# Substitutions in a minibinder against an acyl carrier protein dehydratase

The target was 3-hydroxymyristoyl/3-hydroxydecanoyl-(acyl carrier protein) dehydratase from Actinomycetes.

Target sequence: MTTMMLVPGFDRVVELVPGERAVAIRNIPATLPVFATHFARFPVLPGVLLLESMADLAKAALGDGHWRLRTVRGVRFRHFVGPGDQVEIRVEVTGRTDQTAQVRATARVEERVVATARGLALVAAEQPWEGTQ

Starting binder sequence: QARVVDVTYDLDLDSPDFEEALIALMFQAGGMSYDELKSGDPEAQEYYESQVRAFERLFGRRFRRLR

The predicted pose of the binder on its target:
Amino acid sequence: MTTMMLVPGFDRVVELVPGERAVAIRNIPATLPVFATHFARFPVLPGVLLLESMADLAKAALGDGHWRLRTVRGVRFRHFVGPGDQVEIRVEVTGRTDQTAQVRATARVEERVVATARGLALVAAEQPWEGTQ
Amino acid sequence: QARVVDVTYDLDLDSPDFEEALIALMFQAGGMSYDELKSGDPEAQEYYESQVRAFERLFGRRFRRLR
Repeated sequence: MTTMMLVPGFDRVVELVPGERAVAIRNIPATLPVFATHFARFPVLPGVLLLESMADLAKAALGDGHWRLRTVRGVRFRHFVGPGDQVEIRVEVTGRTDQTAQVRATARVEERVVATARGLALVAAEQPWEGTQ
Repeated sequence: QARVVDVTYDLDLDSPDFEEALIALMFQAGGMSYDELKSGDPEAQEYYESQVRAFERLFGRRFRRLR
């Protein structure tokens, strides 16, 4: 399902099964502003940006409504991600009620798992979160 | 330093330990040096601020700065 779905923050949606799972691709351009401040420390994508991608795709997989992240459990960063990498984010919904959701996430570059989150716990929000403050 | 990538982190906005866990994640998994930040190194301070802002976006909350 690659032709109809657009998910903000991703360059391509590989698979989206509403309420169940999603797979999407985020390219990591060398022009990301964060790389300007890591010049003394080999350019590396901060783990929080991988977490943000996982959470964003989880929200897309959940579909309707507005979801906010409350808990990240078992997050592990196994390998560096840098400029030019193509990151595949995969999420699976493992539980859902009207008010809560549990999602498992994995990030890969090529064949290598670079990050995992055993559980993202999200809660339903009454209004959209602005995110720019 | 080599053992940072083997560590598993939990962040729970509703836990009283959230700020401590966030700090541990930023410094240990995020590759930040506390000594560089304390020294006033501009690149370390800018990187720290960018990470805090990213966590603020992730959780939808403002967080207090260390310095």

All structures and binding outcomes described here were computed, and none was checked by experiment.

## 1. D12->Y/Y47->Q/L58->F

The variant D12->Y/Y47->Q/L58->F had much lower predicted affinity than the starting design, which remained the current lead. Binder D12 had hydrogen-bonded to target T71, binder Y47 had rested against target V34, H38 and P46, and binder L58 against target L51, E52 and L69. The variant could not be placed reliably on the target, and no single substitution could be blamed.

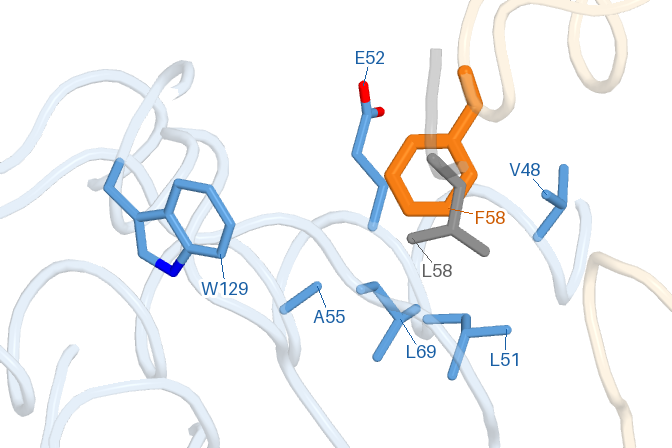
Binder substitution L58->F, with the old side chain in gray, the new one in orange, and target residues including L51, E52 and L69 in blue. Here and below, any dashes link polar atoms that lie close in one sampled model; the text counts only contacts that most of the models share.

## 2. L58->A

With L58->A, in the binder's third helix, computed binding went down sharply. Alanine made a backbone hydrogen bond to target L69 but gave up leucine's packing on target L51, E52 and L69, and binder D12 lost its bond to target T71. New contacts from binder M32 and Q51 did not compensate, suggesting that a methyl group left too much space unfilled.

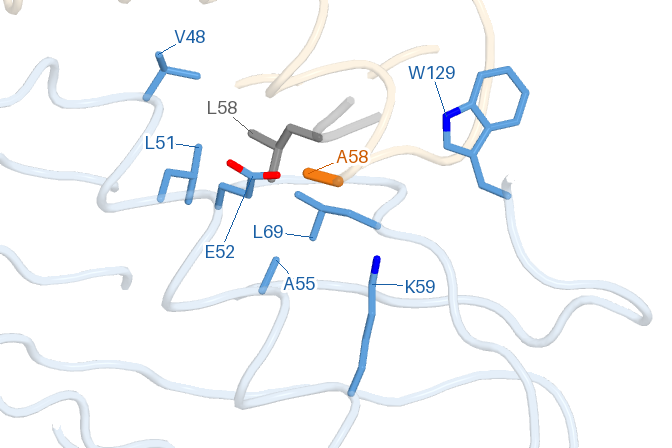
Binder substitution L58->A near target L51, E52, A55 and L69.

## 3. D14->E/E36->D/L58->W

Together, D14->E/E36->D/L58->W were predicted to diminish binding greatly, and no dependable complex emerged. Binder D14 had formed a salt bridge with target R70, while binder E36 had no consistent partner. Both substitutions kept the charge, so crowding by tryptophan in leucine's place was a plausible cause, though it was never tested alone.

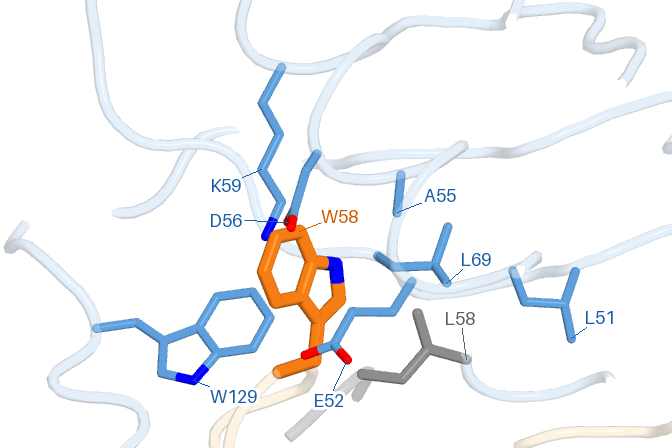
Binder substitution L58->W, overlaid on the earlier design's pose, near target L51, E52, L69 and W129.

## 4. L11->I

Predicted affinity was lower with L11->I. This residue in the binder's strand kept its backbone hydrogen bond to target V72, but neighbouring binder D12 lost its bond to target T71, while binder Q51 gained contact with target P46. Isoleucine branches closer to the backbone than leucine does, which may have disturbed the fit of the paired strands.

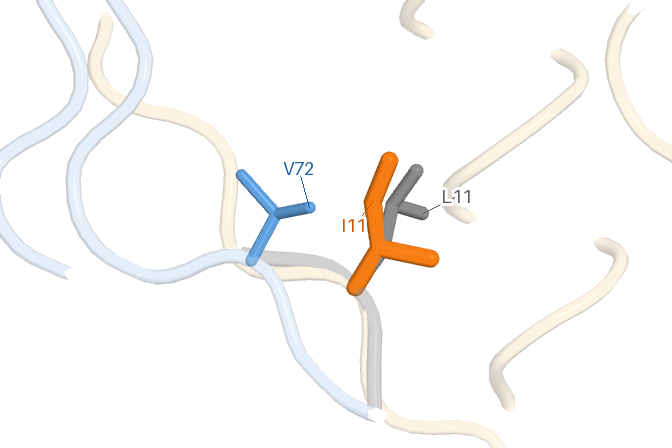
Binder substitution L11->I beside target V72.

## 5. L13->D

The substitution L13->D sent computed binding down steeply. Just past the binder's strand, L13 had lain against target R70 and shared a backbone hydrogen bond with it. An acid near arginine might seem attractive, yet the variant had no trustworthy bound arrangement, perhaps because the position needed leucine's nonpolar bulk.

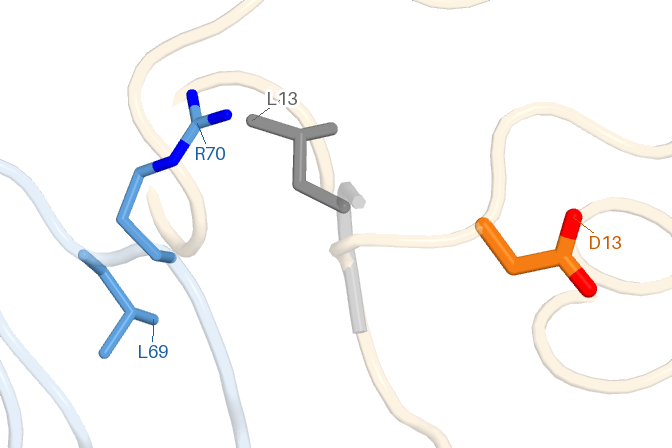
Binder substitution L13->D, superimposed on the earlier design's pose, with target L69 and R70.

## 6. R61->W

R61->W was predicted to diminish binding severely. This arginine, in the loop after the binder's third helix, had made no lasting contact with the target, and the variant's placement was uncertain. The contacts therefore did not explain the result.

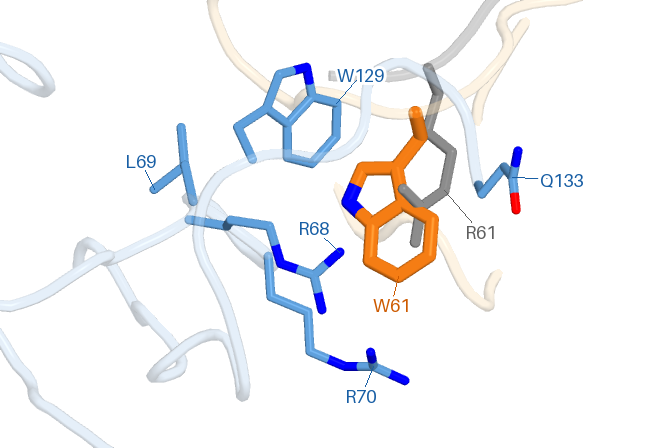
Binder substitution R61->W near target R68, R70 and W129.

## 7. D14->K

For D14->K, predicted affinity was far lower, with no reliable model of the complex. The binder's loop aspartate had paired with target R70. Reversing its charge probably turned that salt bridge into repulsion between positive side chains.

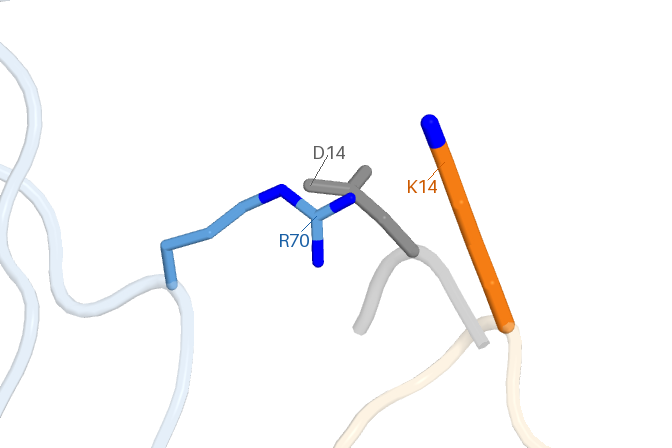
Binder substitution D14->K beside target R70.

## 8. L11->H/S33->V/F59->S

Computed binding went far down with L11->H/S33->V/F59->S, and the binder's position was unresolved. Binder L11 had paired with the backbone of target V72, binder F59 had covered target L69, R70 and V72, and binder S33 had no regular contact. Making positions 11 and 59 polar likely cost hydrophobic packing, but the effects could not be separated.

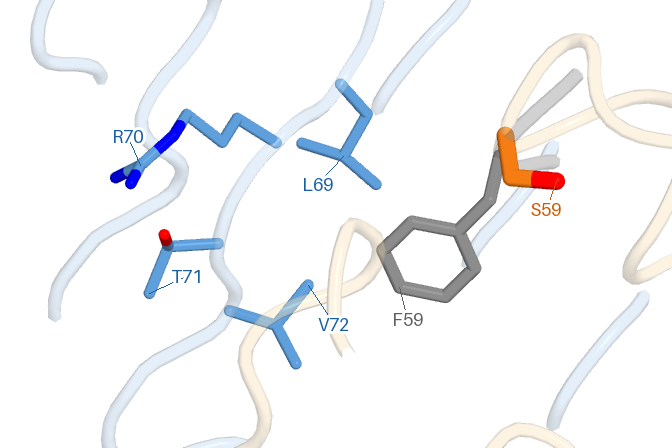
Binder substitution F59->S alongside target L69, R70, T71 and V72.

## 9. T8->V/D12->W/R57->Q

The combination T8->V/D12->W/R57->Q was predicted to diminish binding heavily and gave no convincing bound structure. Binder T8 had touched target G74, binder D12 had bonded to target T71, and binder R57 had formed a salt bridge with target E52. Removing the charged side chains could have broken those polar links, although their individual shares were unknown.

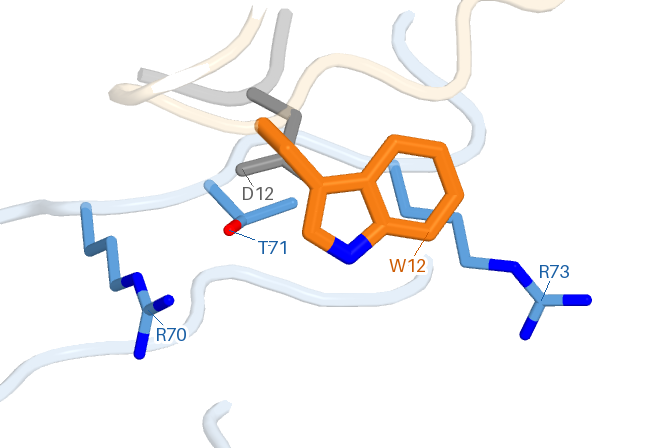
Binder substitution D12->W near target R70, T71 and R73.

## 10. D12->H

On its own, D12->H left predicted affinity much lower, and the complex could not be modelled with confidence. Tyrosine, tryptophan and histidine at this position had now all accompanied large losses, though only histidine was tested alone. Aspartate's small, negative side chain probably suited both the hydrogen bond to target T71 and the arginine-rich target strand around it.

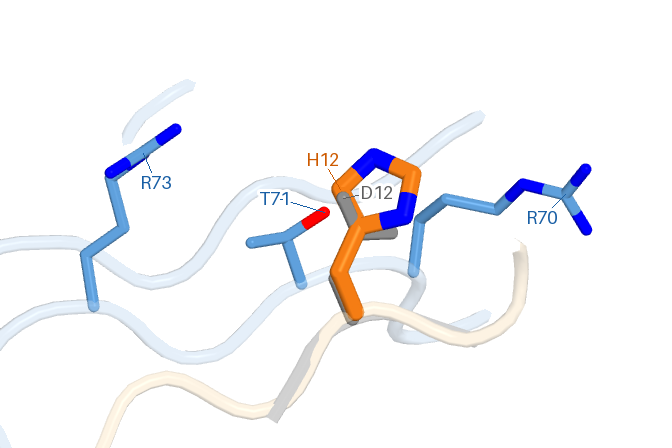
Binder substitution D12->H with target R70, T71 and R73.

## 11. D10->K

After D10->K, computed binding went down by a wide margin. In the binder's strand, D10 had hydrogen-bonded to the backbone of target G74, whereas the variant had no well-defined placement. Lysine may have been too long to keep that bond, and its charge may have been unwelcome near target R73.

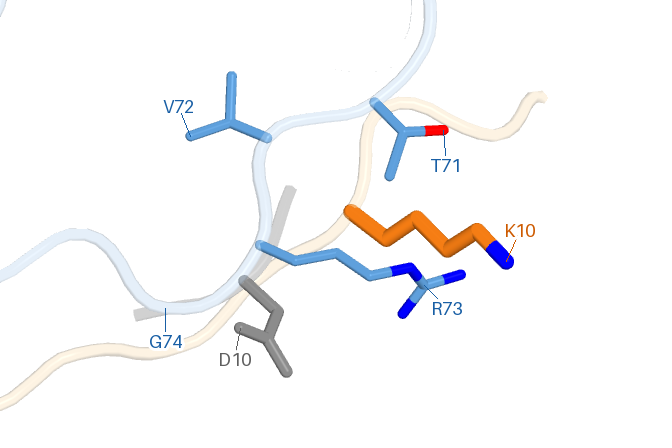
Binder substitution D10->K, laid onto the earlier design's pose, beside target T71, V72, R73 and G74.

## 12. L13->A

L13->A was predicted to diminish binding relative to the starting design, still the current lead. Alanine preserved the backbone hydrogen bond to target R70 but no longer packed against it. Binder D12 also lost its bond to target T71, while binder Q51 picked up target P46. The loss was milder than with aspartate, suggesting that a small nonpolar group was more tolerable here than a charge.

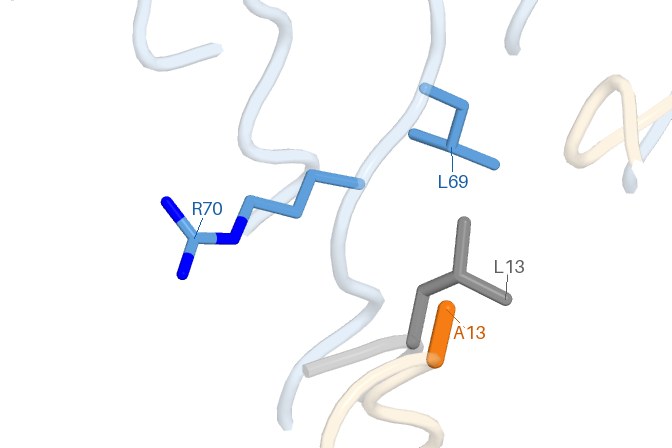
Binder substitution L13->A next to target L69 and R70.

## 13. S50->I

S50->I was predicted to boost binding greatly, and this variant became the current lead. In the binder's third helix, serine had lacked a stable partner, whereas isoleucine reached target P33 and V34, plausibly burying their nonpolar surface. Farther away, binder R3 met target F80, binder Y9 met target F77, and binder D6 formed a backbone hydrogen bond with that same F77.

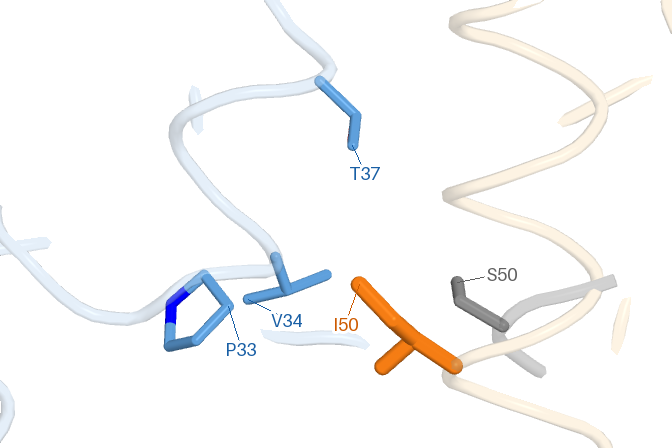
Binder substitution S50->I near target P33, V34 and T37.

## 14. D10->S/Y47->F/G60->M

Adding D10->S/Y47->F/G60->M to the current lead gave lower predicted affinity, so none was carried forward. Binder S10 still bonded to the backbone of target G74, and binder M60 leaned on target R68, which glycine had only grazed. Binder F47, lacking tyrosine's hydroxyl, kept target V34, H38 and P46 but lost T37.

The backbone bond from binder D6 to target F77 also disappeared, as did packing of binder L11 on target V72 and binder L25 on target V48. These scattered losses suggested a looser fit, without identifying which substitution caused it.

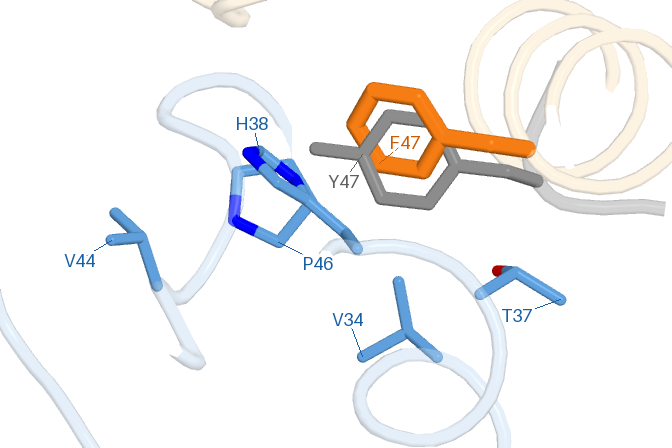
Binder substitution Y47->F among target V34, T37, H38 and P46.

## 15. Q1->P/L25->F/A29->S

Adding Q1->P/L25->F/A29->S gave higher predicted affinity, and all three joined I50 in the current lead. In the binder's first helix, L25 had touched target V48 and F77, and the larger phenylalanine also reached target G47, L51 and V75. Binder S29 retained alanine's backbone bond to target G47 and contact with target F77, while position 1 remained without a steady partner.

Elsewhere, binder M32 gained target F39 and binder L58 made a backbone bond to target L69, although binder R57 lost its packing on target E52. Fuller hydrophobic coverage by the new ring was a reasonable explanation, but no variant isolated it.

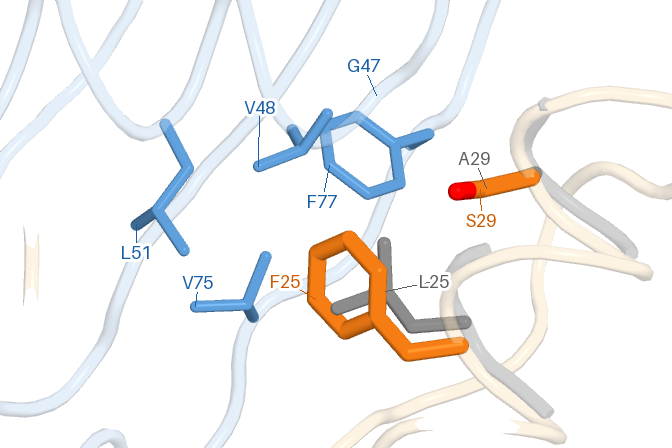
Binder substitutions L25->F/A29->S with target G47, V48, L51, V75 and F77.

## 16. Q51->F

Computed binding was essentially unchanged by Q51->F, which was not kept. This third-helix glutamine had touched target P46 and V48, and phenylalanine retained only V48. Binder V4, Y47 and I50 gained contacts with target R78, H38 and L49, respectively, while binder L11 lost target V72 and binder F25 lost target G47 and V75. The gains and losses apparently cancelled.

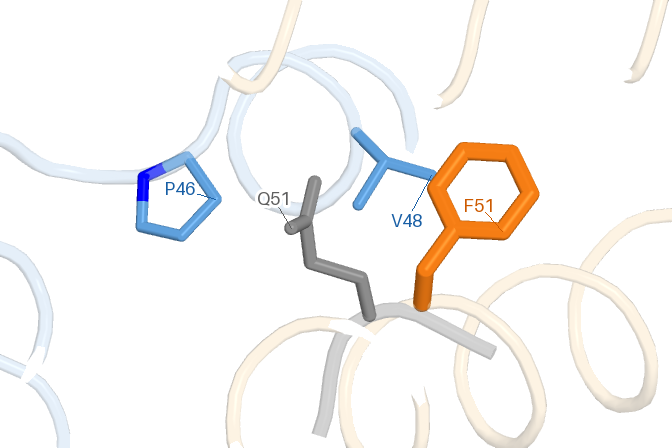
Binder substitution Q51->F beside target P46 and V48.

## The resulting design and what the target favors

The best design overall was variant 15, carrying Q1->P/L25->F/A29->S/S50->I, with predicted affinity far higher than that of the starting design.

Final binder sequence: PARVVDVTYDLDLDSPDFEEALIAFMFQSGGMSYDELKSGDPEAQEYYEIQVRAFERLFGRRFRRLR

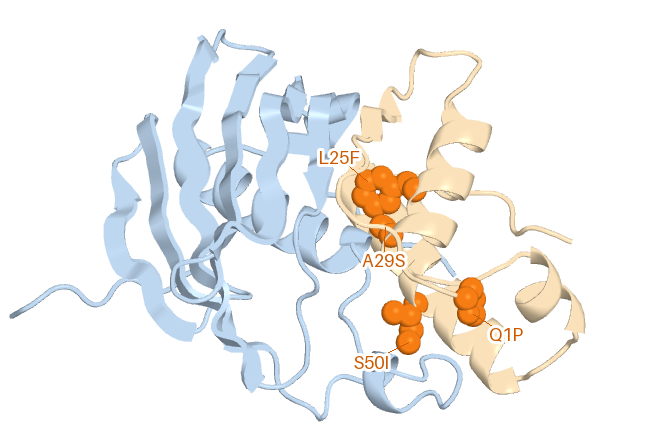
The whole final complex, with the target in pale blue, the binder in pale orange, and side chains that differ from the start as orange spheres.

The predictions favored a binder whose residues 9 to 13 paired, backbone to backbone, with the target strand from R70 to V75. Along this edge they preferred aspartates at binder positions 10, 12 and 14, engaging target G74, T71 and R70, respectively, with leucines between them at 11 and 13.

They also favored broad nonpolar coverage from the binder's helices. The clearest evidence supported isoleucine at 50 against target P33 and V34, and leucine at 58 against target L51, E52 and L69. Aromatic binder residues F25, Y47 and F59 extended this surface, though they were changed only alongside other positions. An extra ring at 51 brought no predicted benefit.

The predictions argued against lysine at binder position 10 or 14, a ring at 12, isoleucine at 11, a small or acidic residue at 13, and alanine at 58, with aromatics at 58 also suspect. Tryptophan at 61 was strongly disfavored too, so a position without a steady target contact was not necessarily free to change.